# Mutating a minibinder against an excisionase family DNA-binding protein

The target is an excisionase family DNA-binding protein from Coriobacteriales.

Target sequence: MTYQEEIRKEVVHMVPDELNSRALAFAVAAGLPPQMAYTVSQTAKYTGLNKQTLYREHDAGRLAFVMPNGNTKGYRIKVDEVDRWMKEN

Starting binder sequence: SNAQQTKNWNFATLDKLKNAFNKYKNFIDKHGTEEDKKKLAKPFSDFEKIHSKILSKVKTAKPKEAAEILLELNDLSQDLKAIVAMS

Predicted structure:
Amino acid sequence: MTYQEEIRKEVVHMVPDELNSRALAFAVAAGLPPQMAYTVSQTAKYTGLNKQTLYREHDAGRLAFVMPNGNTKGYRIKVDEVDRWMKEN
Amino acid sequence: SNAQQTKNWNFATLDKLKNAFNKYKNFIDKHGTEEDKKKLAKPFSDFEKIHSKILSKVKTAKPKEAAEILLELNDLSQDLKAIVAMS
Repeated sequence: MTYQEEIRKEVVHMVPDELNSRALAFAVAAGLPPQMAYTVSQTAKYTGLNKQTLYREHDAGRLAFVMPNGNTKGYRIKVDEVDRWMKEN
Repeated sequence: SNAQQTKNWNFATLDKLKNAFNKYKNFIDKHGTEEDKKKLAKPFSDFEKIHSKILSKVKTAKPKEAAEILLELNDLSQDLKAIVAMS
């Protein structure tokens, strides 16, 4: 890999991945601060989906949840996972 | 507050984009061909103008403008990626 290719990759890597997220834009439009992941309740609000739908998609293995501090406040859904899910469903 | 957290995030994100841009511009200034420097002169200038415009908006933004600013940050990041791809 050339020095020029290394610099290109470093520069692109400096850009926050979530900046390109449609889900992030919807969340901010709904009045939420920009975050990498939102609670299931917050995700329901910014997507317009029912929480039941989100849990069903999770149970089916189609929508991944995360727990950012272990089991401290329940599940979160990353904005890039919402974006992926919205494209495939 | 959510509004202040969003403003802080927008400032930080804009700063990250400027730092990434400066890194690439410095690379081109030091190591770029004359062809690259000519090709990138306008894109570099446009990036700096748009960055300055967004910075001014973030400083004065009302909460209702937050989503618009985020979309402008997205567009600016795409401009940076296009600049990188041009060379």

All structures here are computed, and every gain, loss or tie in binding is a prediction rather than a measurement.

## Step 1: Ala20Met

Ala20, in the binder's first helix, rests against the target's Met14. What happens when it becomes methionine?

Predicted binding is sharply reduced, and the starting design remains the current lead. The model no longer places the binder reliably, perhaps because a long side chain cannot fit where alanine's methyl group sits.

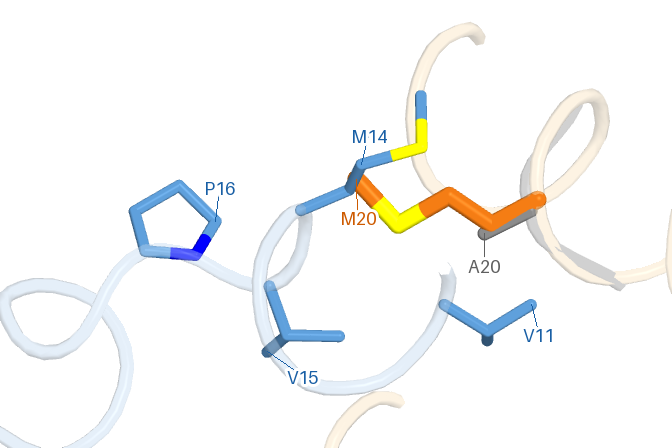
Ala20Met beside target Val11, Met14, Val15 and Pro16, with the old side chain in gray, the new one in orange and target residues in blue. Only one of the repeated predictions is pictured each time, with dashes for its possible hydrogen bonds; the text follows the consensus of the predictions, so the two can differ.

## Step 2: Leu80Met

In the binder's third helix, Leu80 contacts the target's Val11. How does methionine compare?

The mutant is expected to be a stronger binder and becomes the current lead. Met80 lies against target Val15 instead, while binder Lys81 also reaches Val15 and binder Val84 picks up Val12. Binder Asn2 loses its hydrogen bond to the target's Gly31 backbone, and binder Leu17 leaves Leu19. Flexible, unbranched methionine may let this helix settle better along the target's valines.

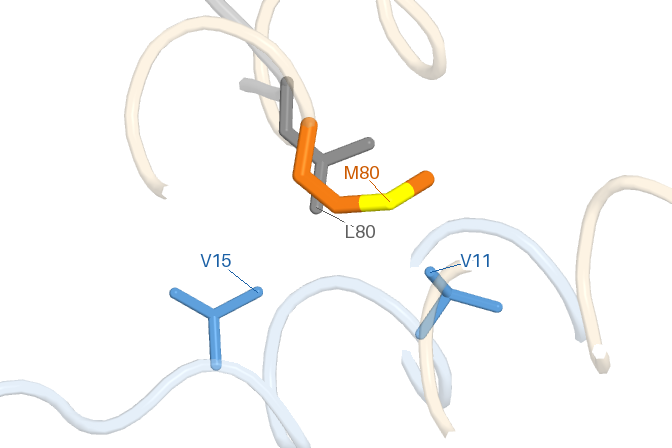
Leu80Met with target Val11 and Val15.

## Step 3: Tyr24Phe

Binder Tyr24, in the first helix, leans on the target's Val11. What follows from removing its hydroxyl group?

Predicted binding falls steeply, no dependable pose emerges, and the current lead stays. Tyr24 shows no hydrogen bond to the target, so the contacts do not explain the loss.

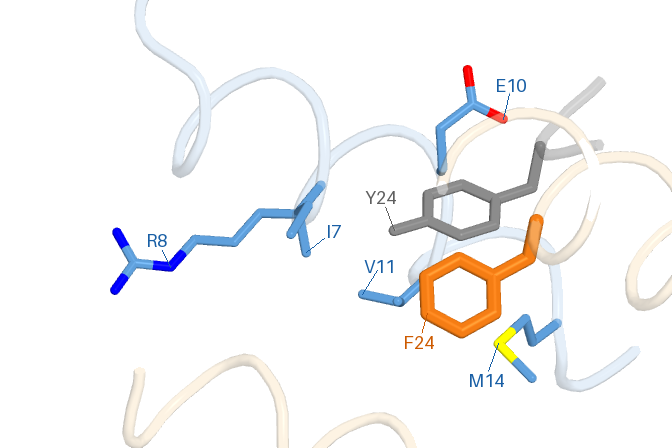
Tyr24Phe with target Ile7, Arg8, Glu10, Val11 and Met14.

## Step 4: Lys16Ser + Leu73Tyr

Binder Lys16, in the first helix, lies against target Pro16, and binder Leu73, in the third, only grazes target Leu19. What does shortening one and enlarging the other do?

The double mutant is expected to be a far weaker binder and is dropped. Its placement on the target is uncertain. Serine may be too short to cover the proline, or tyrosine too bulky, but this step cannot separate the two.

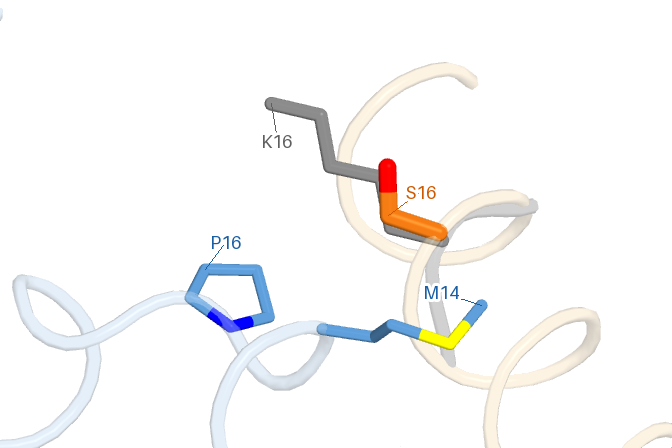
Lys16Ser, with the variant laid onto the earlier design's pose, beside target Met14 and Pro16.

## Step 5: Val84Gln

Near the end of the binder's third helix, Val84 nestles among the target's Arg8, Val11 and Val12. How does glutamine fare there?

Predicted binding is greatly reduced, so valine stays. Gln84 still touches Val11 and makes a backbone hydrogen bond to Arg8, and binder Asn2 regains its bond to target Gly31. However, the Val12 contact goes, and binder Met80 and Lys81 both leave target Val15. A longer, polar side chain probably disrupts this hydrophobic patch.

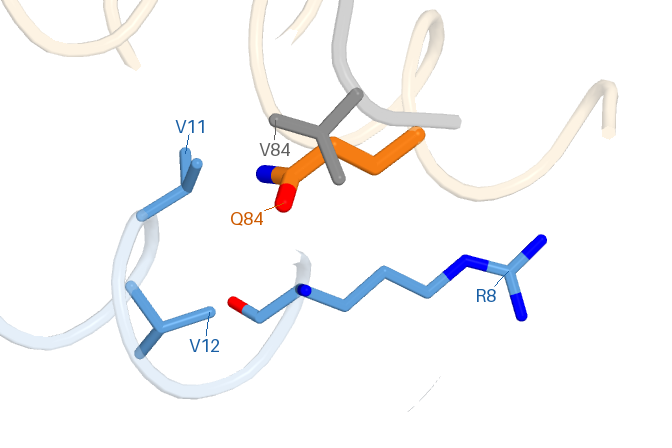
Val84Gln with target Arg8, Val11 and Val12.

## Step 6: Thr6Phe

Early in the binder's first helix, Thr6 sits against Pro34 in a target loop. What is the effect of phenylalanine?

This is expected to be a much weaker binder than the current lead, and it is set aside. Phe6 contacts target Val28 instead, and binder Asn2 loses target Pro33. The ring may be too large to lie against the proline pair.

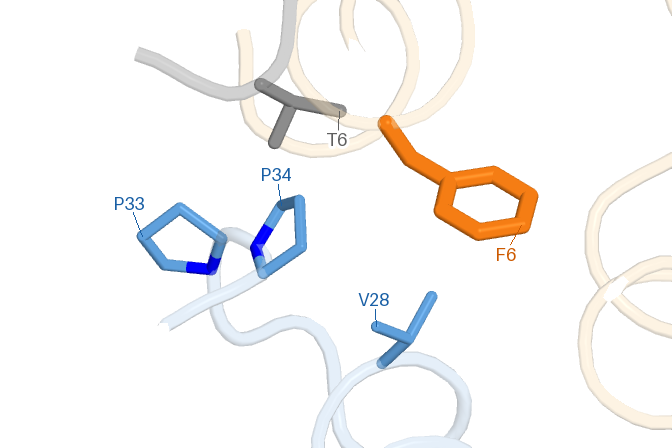
Thr6Phe with target Val28, Pro33 and Pro34.

## Step 7: Ala20Pro

What if binder Ala20, against the target's Met14, becomes proline?

Predicted binding drops heavily, and alanine is kept. The model finds no trustworthy arrangement for the complex. Proline lacks the backbone NH that a helix needs, so it probably distorts the first helix just where it meets the target.

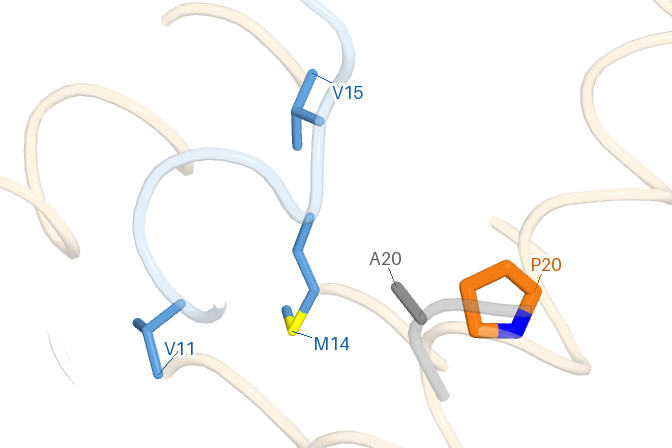
Ala20Pro with target Val11, Met14 and Val15.

## Step 8: Tyr24Arg

How does arginine perform in place of binder Tyr24, which contacts the target's Val11?

Predicted binding is reduced, and the current lead stands. Arg24 keeps the Val11 contact but brings a positive charge close to target Arg8. Repulsion may contribute, though it cannot explain why neutral phenylalanine does even worse.

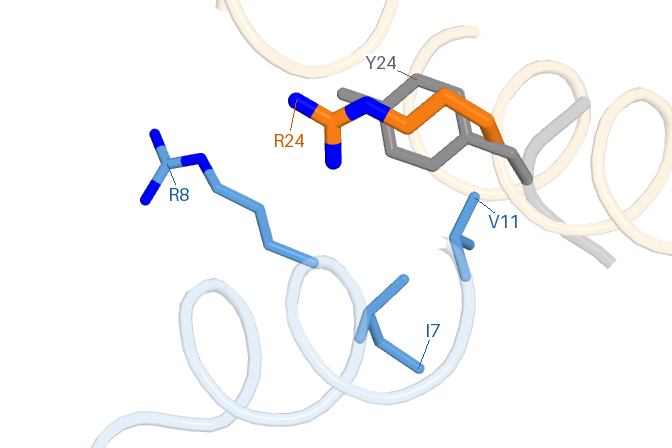
Tyr24Arg with target Ile7, Arg8 and Val11.

## Step 9: Leu70Tyr

Leu70, in the binder's third helix, fits against Leu24, Ala25 and Val28 on a target helix. What does tyrosine do here?

The mutant is expected to be a far weaker binder and is not kept. Tyr70 hydrogen-bonds to the target backbone at Glu18, Leu19 and Ser21 and touches Leu19, Leu24 and Ala25, but loses Val28. Binder Leu17 regains target Leu19. The new bonds apparently do not repay the loss of leucine's hydrophobic fit, perhaps because those polar groups must first shed water.

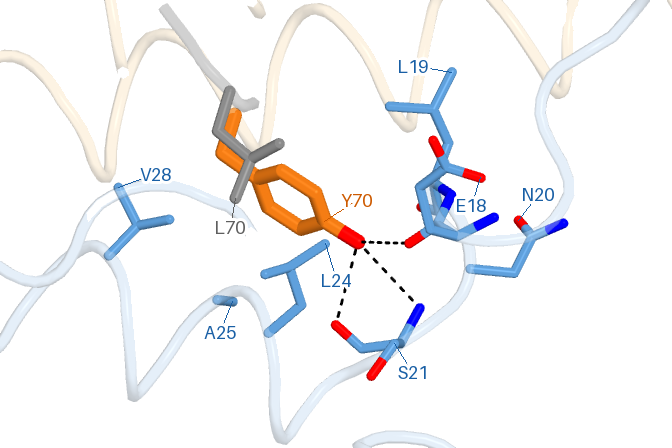
Leu70Tyr with target Glu18, Leu19, Asn20, Ser21, Leu24, Ala25 and Val28.

## Step 10: Ala20Tyr

What comes of putting tyrosine where binder Ala20 meets the target's Met14?

Predicted binding is strongly reduced, with no reliable pose, and the mutation is discarded. Together with methionine and proline, this suggests that the position needs a side chain that is both small and comfortable in a helix.

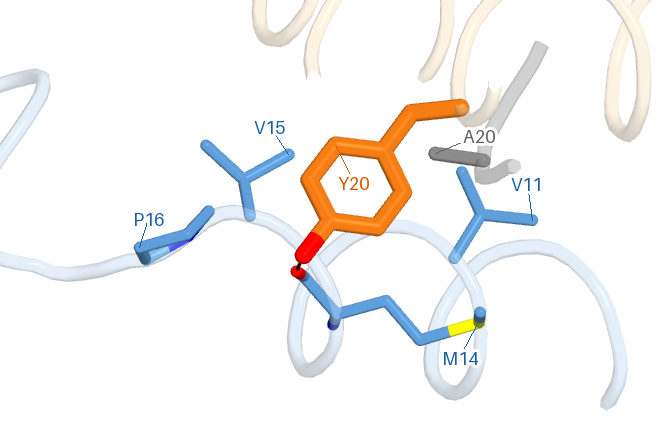
Ala20Tyr with target Val11, Met14, Val15 and Pro16.

## Step 11: Leu73Phe

Binder Leu73 makes only glancing contact with the target's Leu19. How does the design respond to phenylalanine?

It is expected to be a much weaker binder, so leucine stays. Phe73 makes fuller contact with Leu19, so the contacts alone do not account for the result. A rigid ring may crowd the site, which would also fit the loss in step 4, although Lys16Ser is never tested alone.

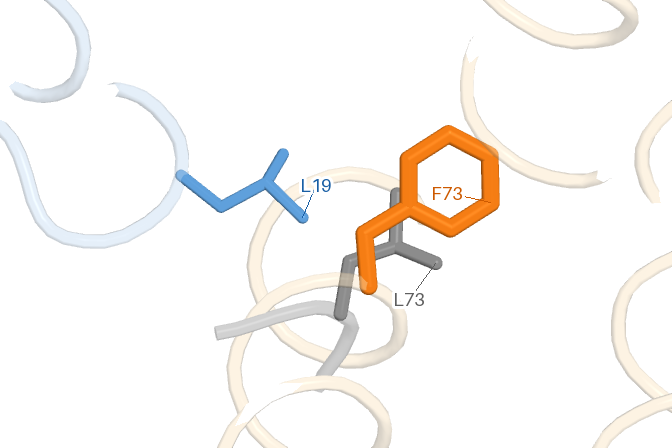
Leu73Phe with target Leu19.

## Step 12: Gln5Met

Gln5, near the start of the binder's first helix, touches the target's Pro33. What changes with methionine?

Predicted binding is reduced, and the current lead is retained. Met5 touches the same proline, leaving no clear cause in the contacts. A polar side chain may simply suit this edge of the interface better.

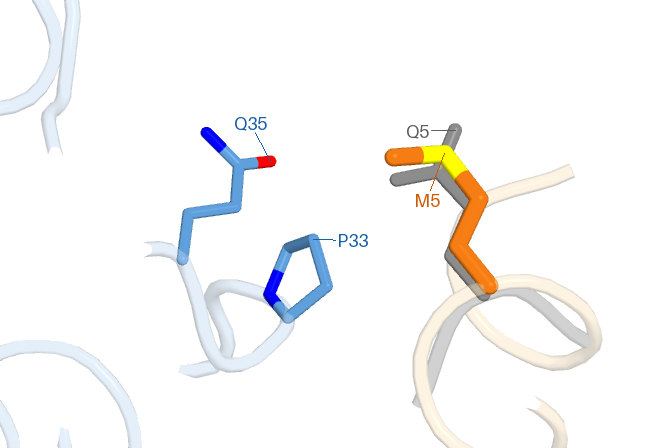
Gln5Met with target Pro33 and Gln35.

## Step 13: Asn10Phe + Ser77Ala

Binder Asn10, in the first helix, has no lasting contact with the target, while binder Ser77, in the third, brushes target Val15 and Leu19. What happens when both become nonpolar?

Predicted binding is improved, and the double mutant becomes the current lead. Phe10 only skims target Pro34, Ala77 keeps serine's light contacts, and binder Asn74 loses its hydrogen bond to the Leu19 backbone. These contacts explain little. Alanine may steady the helix, or phenylalanine may add hydrophobic cover, but neither mutation can be credited alone.

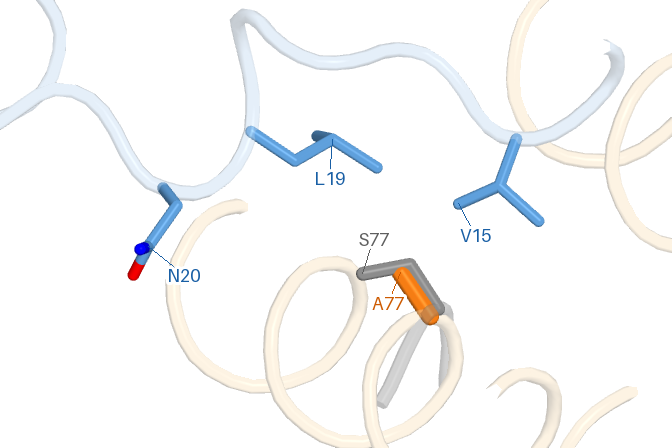
Ser77Ala with target Val15, Leu19 and Asn20.

## Step 14: Asn74Gln

In the binder's third helix, Asn74 now contacts target Leu19 and Asn20 and hydrogen-bonds to the latter. What does a longer amide do?

Predicted binding is essentially unchanged, and asparagine stays. Gln74 keeps both neighbors, bonds to the target backbone at Leu19 and Ser21, and makes a backbone hydrogen bond with Asn20. Binder Leu17 and Ala77 settle against target Leu19 and binder Gln78 bonds to Asn20, but binder Met80 leaves target Val15. Gains and losses seem to cancel.

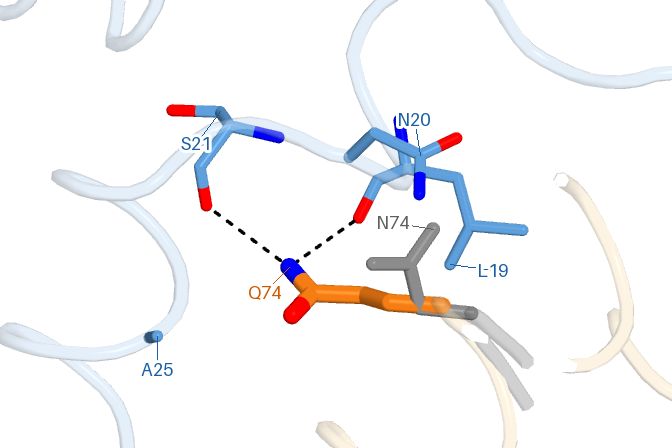
Asn74Gln with target Leu19, Asn20, Ser21 and Ala25.

## Step 15: Ala82Lys

Ala82, in the binder's third helix, makes no persistent contact with the target. What effect does lysine have?

Predicted binding stays about the same, and the mutation is not carried forward. Lys82 finds no steady partner either, probably because it points away from the target.

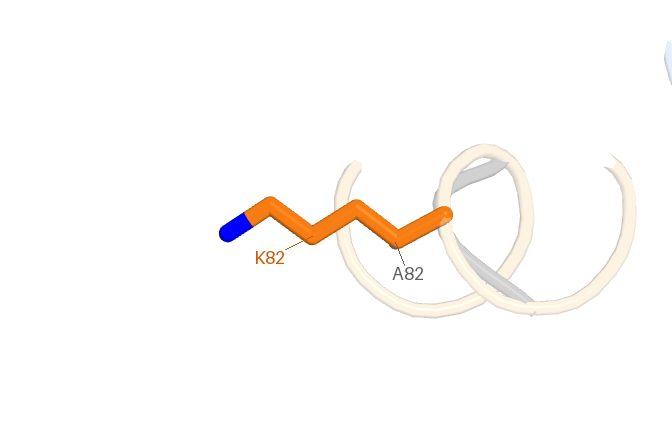
Ala82Lys, with no target residue close enough to be drawn.

## Step 16: Lys23Arg

Binder Lys23, in the first helix, lies against target Glu10 and Val11 and forms a salt bridge with Glu10. How does arginine compare?

The two designs are expected to bind about equally well, so the current lead keeps lysine. Arg23 preserves these interactions and adds target Met14, while binder Met80 reaches Val11. The charge pair, which either residue supplies, probably matters more than the added contact.

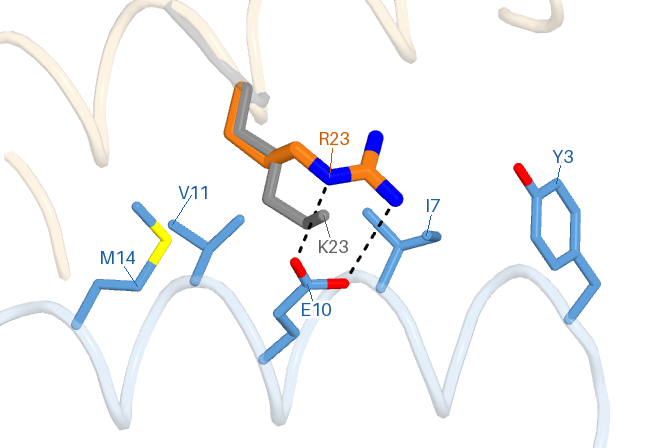
Lys23Arg with target Tyr3, Ile7, Glu10, Val11 and Met14.

## Step 17: Gln78Met + Lys81Asn

In the binder's third helix, Gln78 lightly touches target Asn20, and Lys81 lies against target Val15. What results from replacing both?

The mutant is expected to be a weaker binder and is dropped. Met78 has no stable partner, Asn81 only grazes target Val12 and Val15, and binder Asn74 loses its contact and hydrogen bond with Asn20. Losing lysine's reach or disturbing the polar contacts around Asn20 could be responsible.

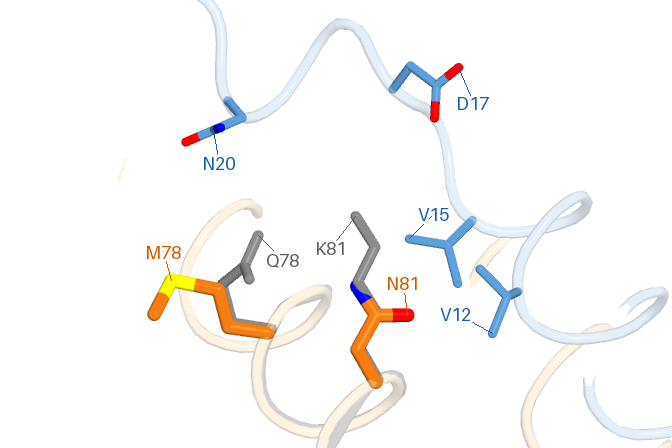
Gln78Met + Lys81Asn with target Val12, Val15, Asp17 and Asn20.

## Step 18: Val84Glu

Binder Val84 contacts the target's positively charged Arg8 as well as Val11 and Val12. What does negatively charged glutamate do there?

Predicted binding is severely reduced, and the current lead holds. The model cannot settle on a pose. As with glutamine, a polar group probably suits the valines poorly, whatever attraction Arg8 offers.

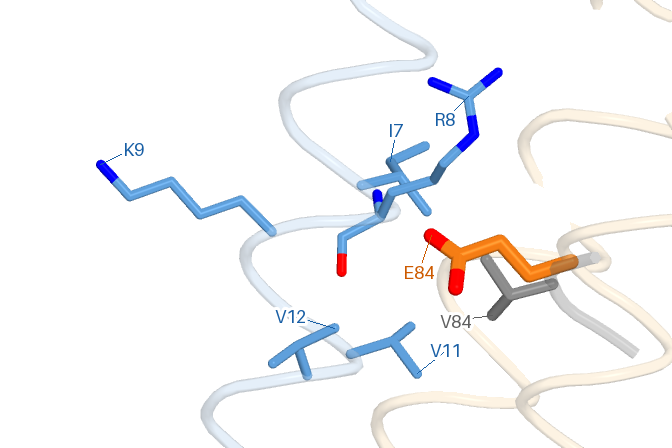
Val84Glu with target Ile7, Arg8, Lys9, Val11 and Val12.

## Step 19: Thr13Lys

Thr13, in the binder's first helix, rests on the target's Leu19. What happens when it becomes lysine?

Predicted binding is improved, making this the current lead. Lys13 keeps Leu19, extends to target Pro16 and Glu18, and forms a salt bridge with Glu18. Binder Leu17 also gains Pro16, while binder Gln5 leaves target Pro33. Lysine probably works because its hydrocarbon stem covers nonpolar surface while its tip meets an opposite charge.

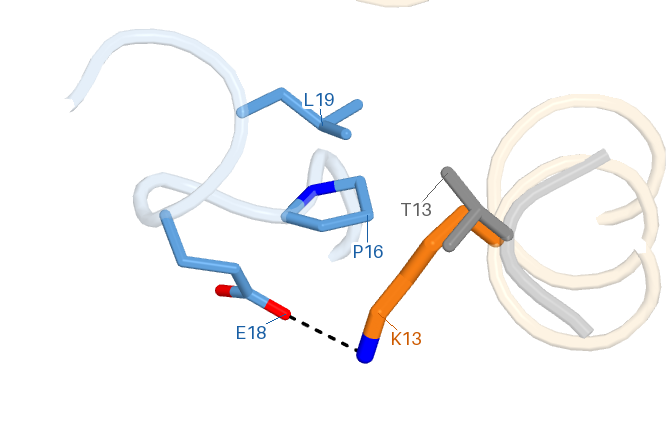
Thr13Lys with target Pro16, Glu18 and Leu19.

## The final design

The best design overall carries Asn10Phe + Thr13Lys + Ser77Ala + Leu80Met. It is expected to be a much stronger binder than the starting design, and its interface is modelled with confidence.

Final binder sequence: SNAQQTKNWFFAKLDKLKNAFNKYKNFIDKHGTEEDKKKLAKPFSDFEKIHSKILSKVKTAKPKEAAEILLELNDLAQDMKAIVAMS

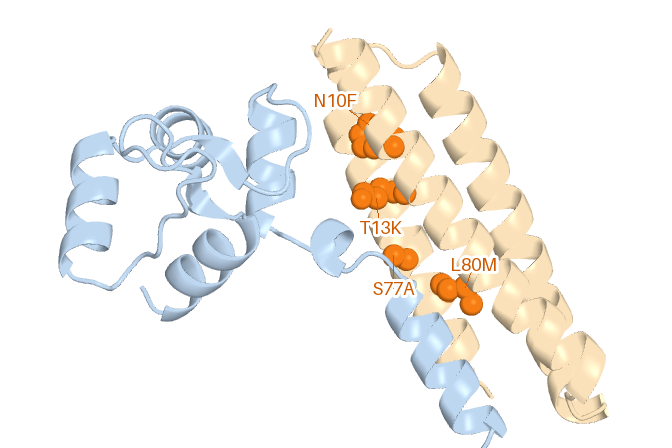
The whole final complex, with the target in pale blue, the binder in pale orange and the side chains that differ from the start as orange spheres.

## What this target wants from a binder

The predictions favor closely fitted hydrophobic side chains on the binder's first and third helices. Binder position 20 needs a small, helix-friendly alanine against target Met14, and position 24 does best with tyrosine against Val11. The binder's Leu70 suits target Leu24, Ala25 and Val28, its flexible Met80 suits Val15, and its compact Val84 suits Val11 and Val12. Binder Trp9, against target Leu19, Leu24 and Pro34, and binder Phe27, against Tyr3, Gln4 and Ile7, also carry the interface but are untested. Phe10 and Ala77 on the binder are favored only as a pair.

Around that core, the models favor long, positive side chains facing the target's acidic residues: lysine at binder position 13 for Glu18, and lysine or arginine at 23 for Glu10. In the final model, binder Lys81 likewise pairs with target Asp17. Either amide serves at binder position 74, beside target Asn20.

The predictions argue against aromatic rings at binder positions 6, 70 and 73, bulk or proline at 20, long polar side chains at 84, methionine at 5, and phenylalanine or arginine at 24. Extra contacts and hydrogen bonds do not by themselves improve predicted binding, especially when they displace an existing hydrophobic fit.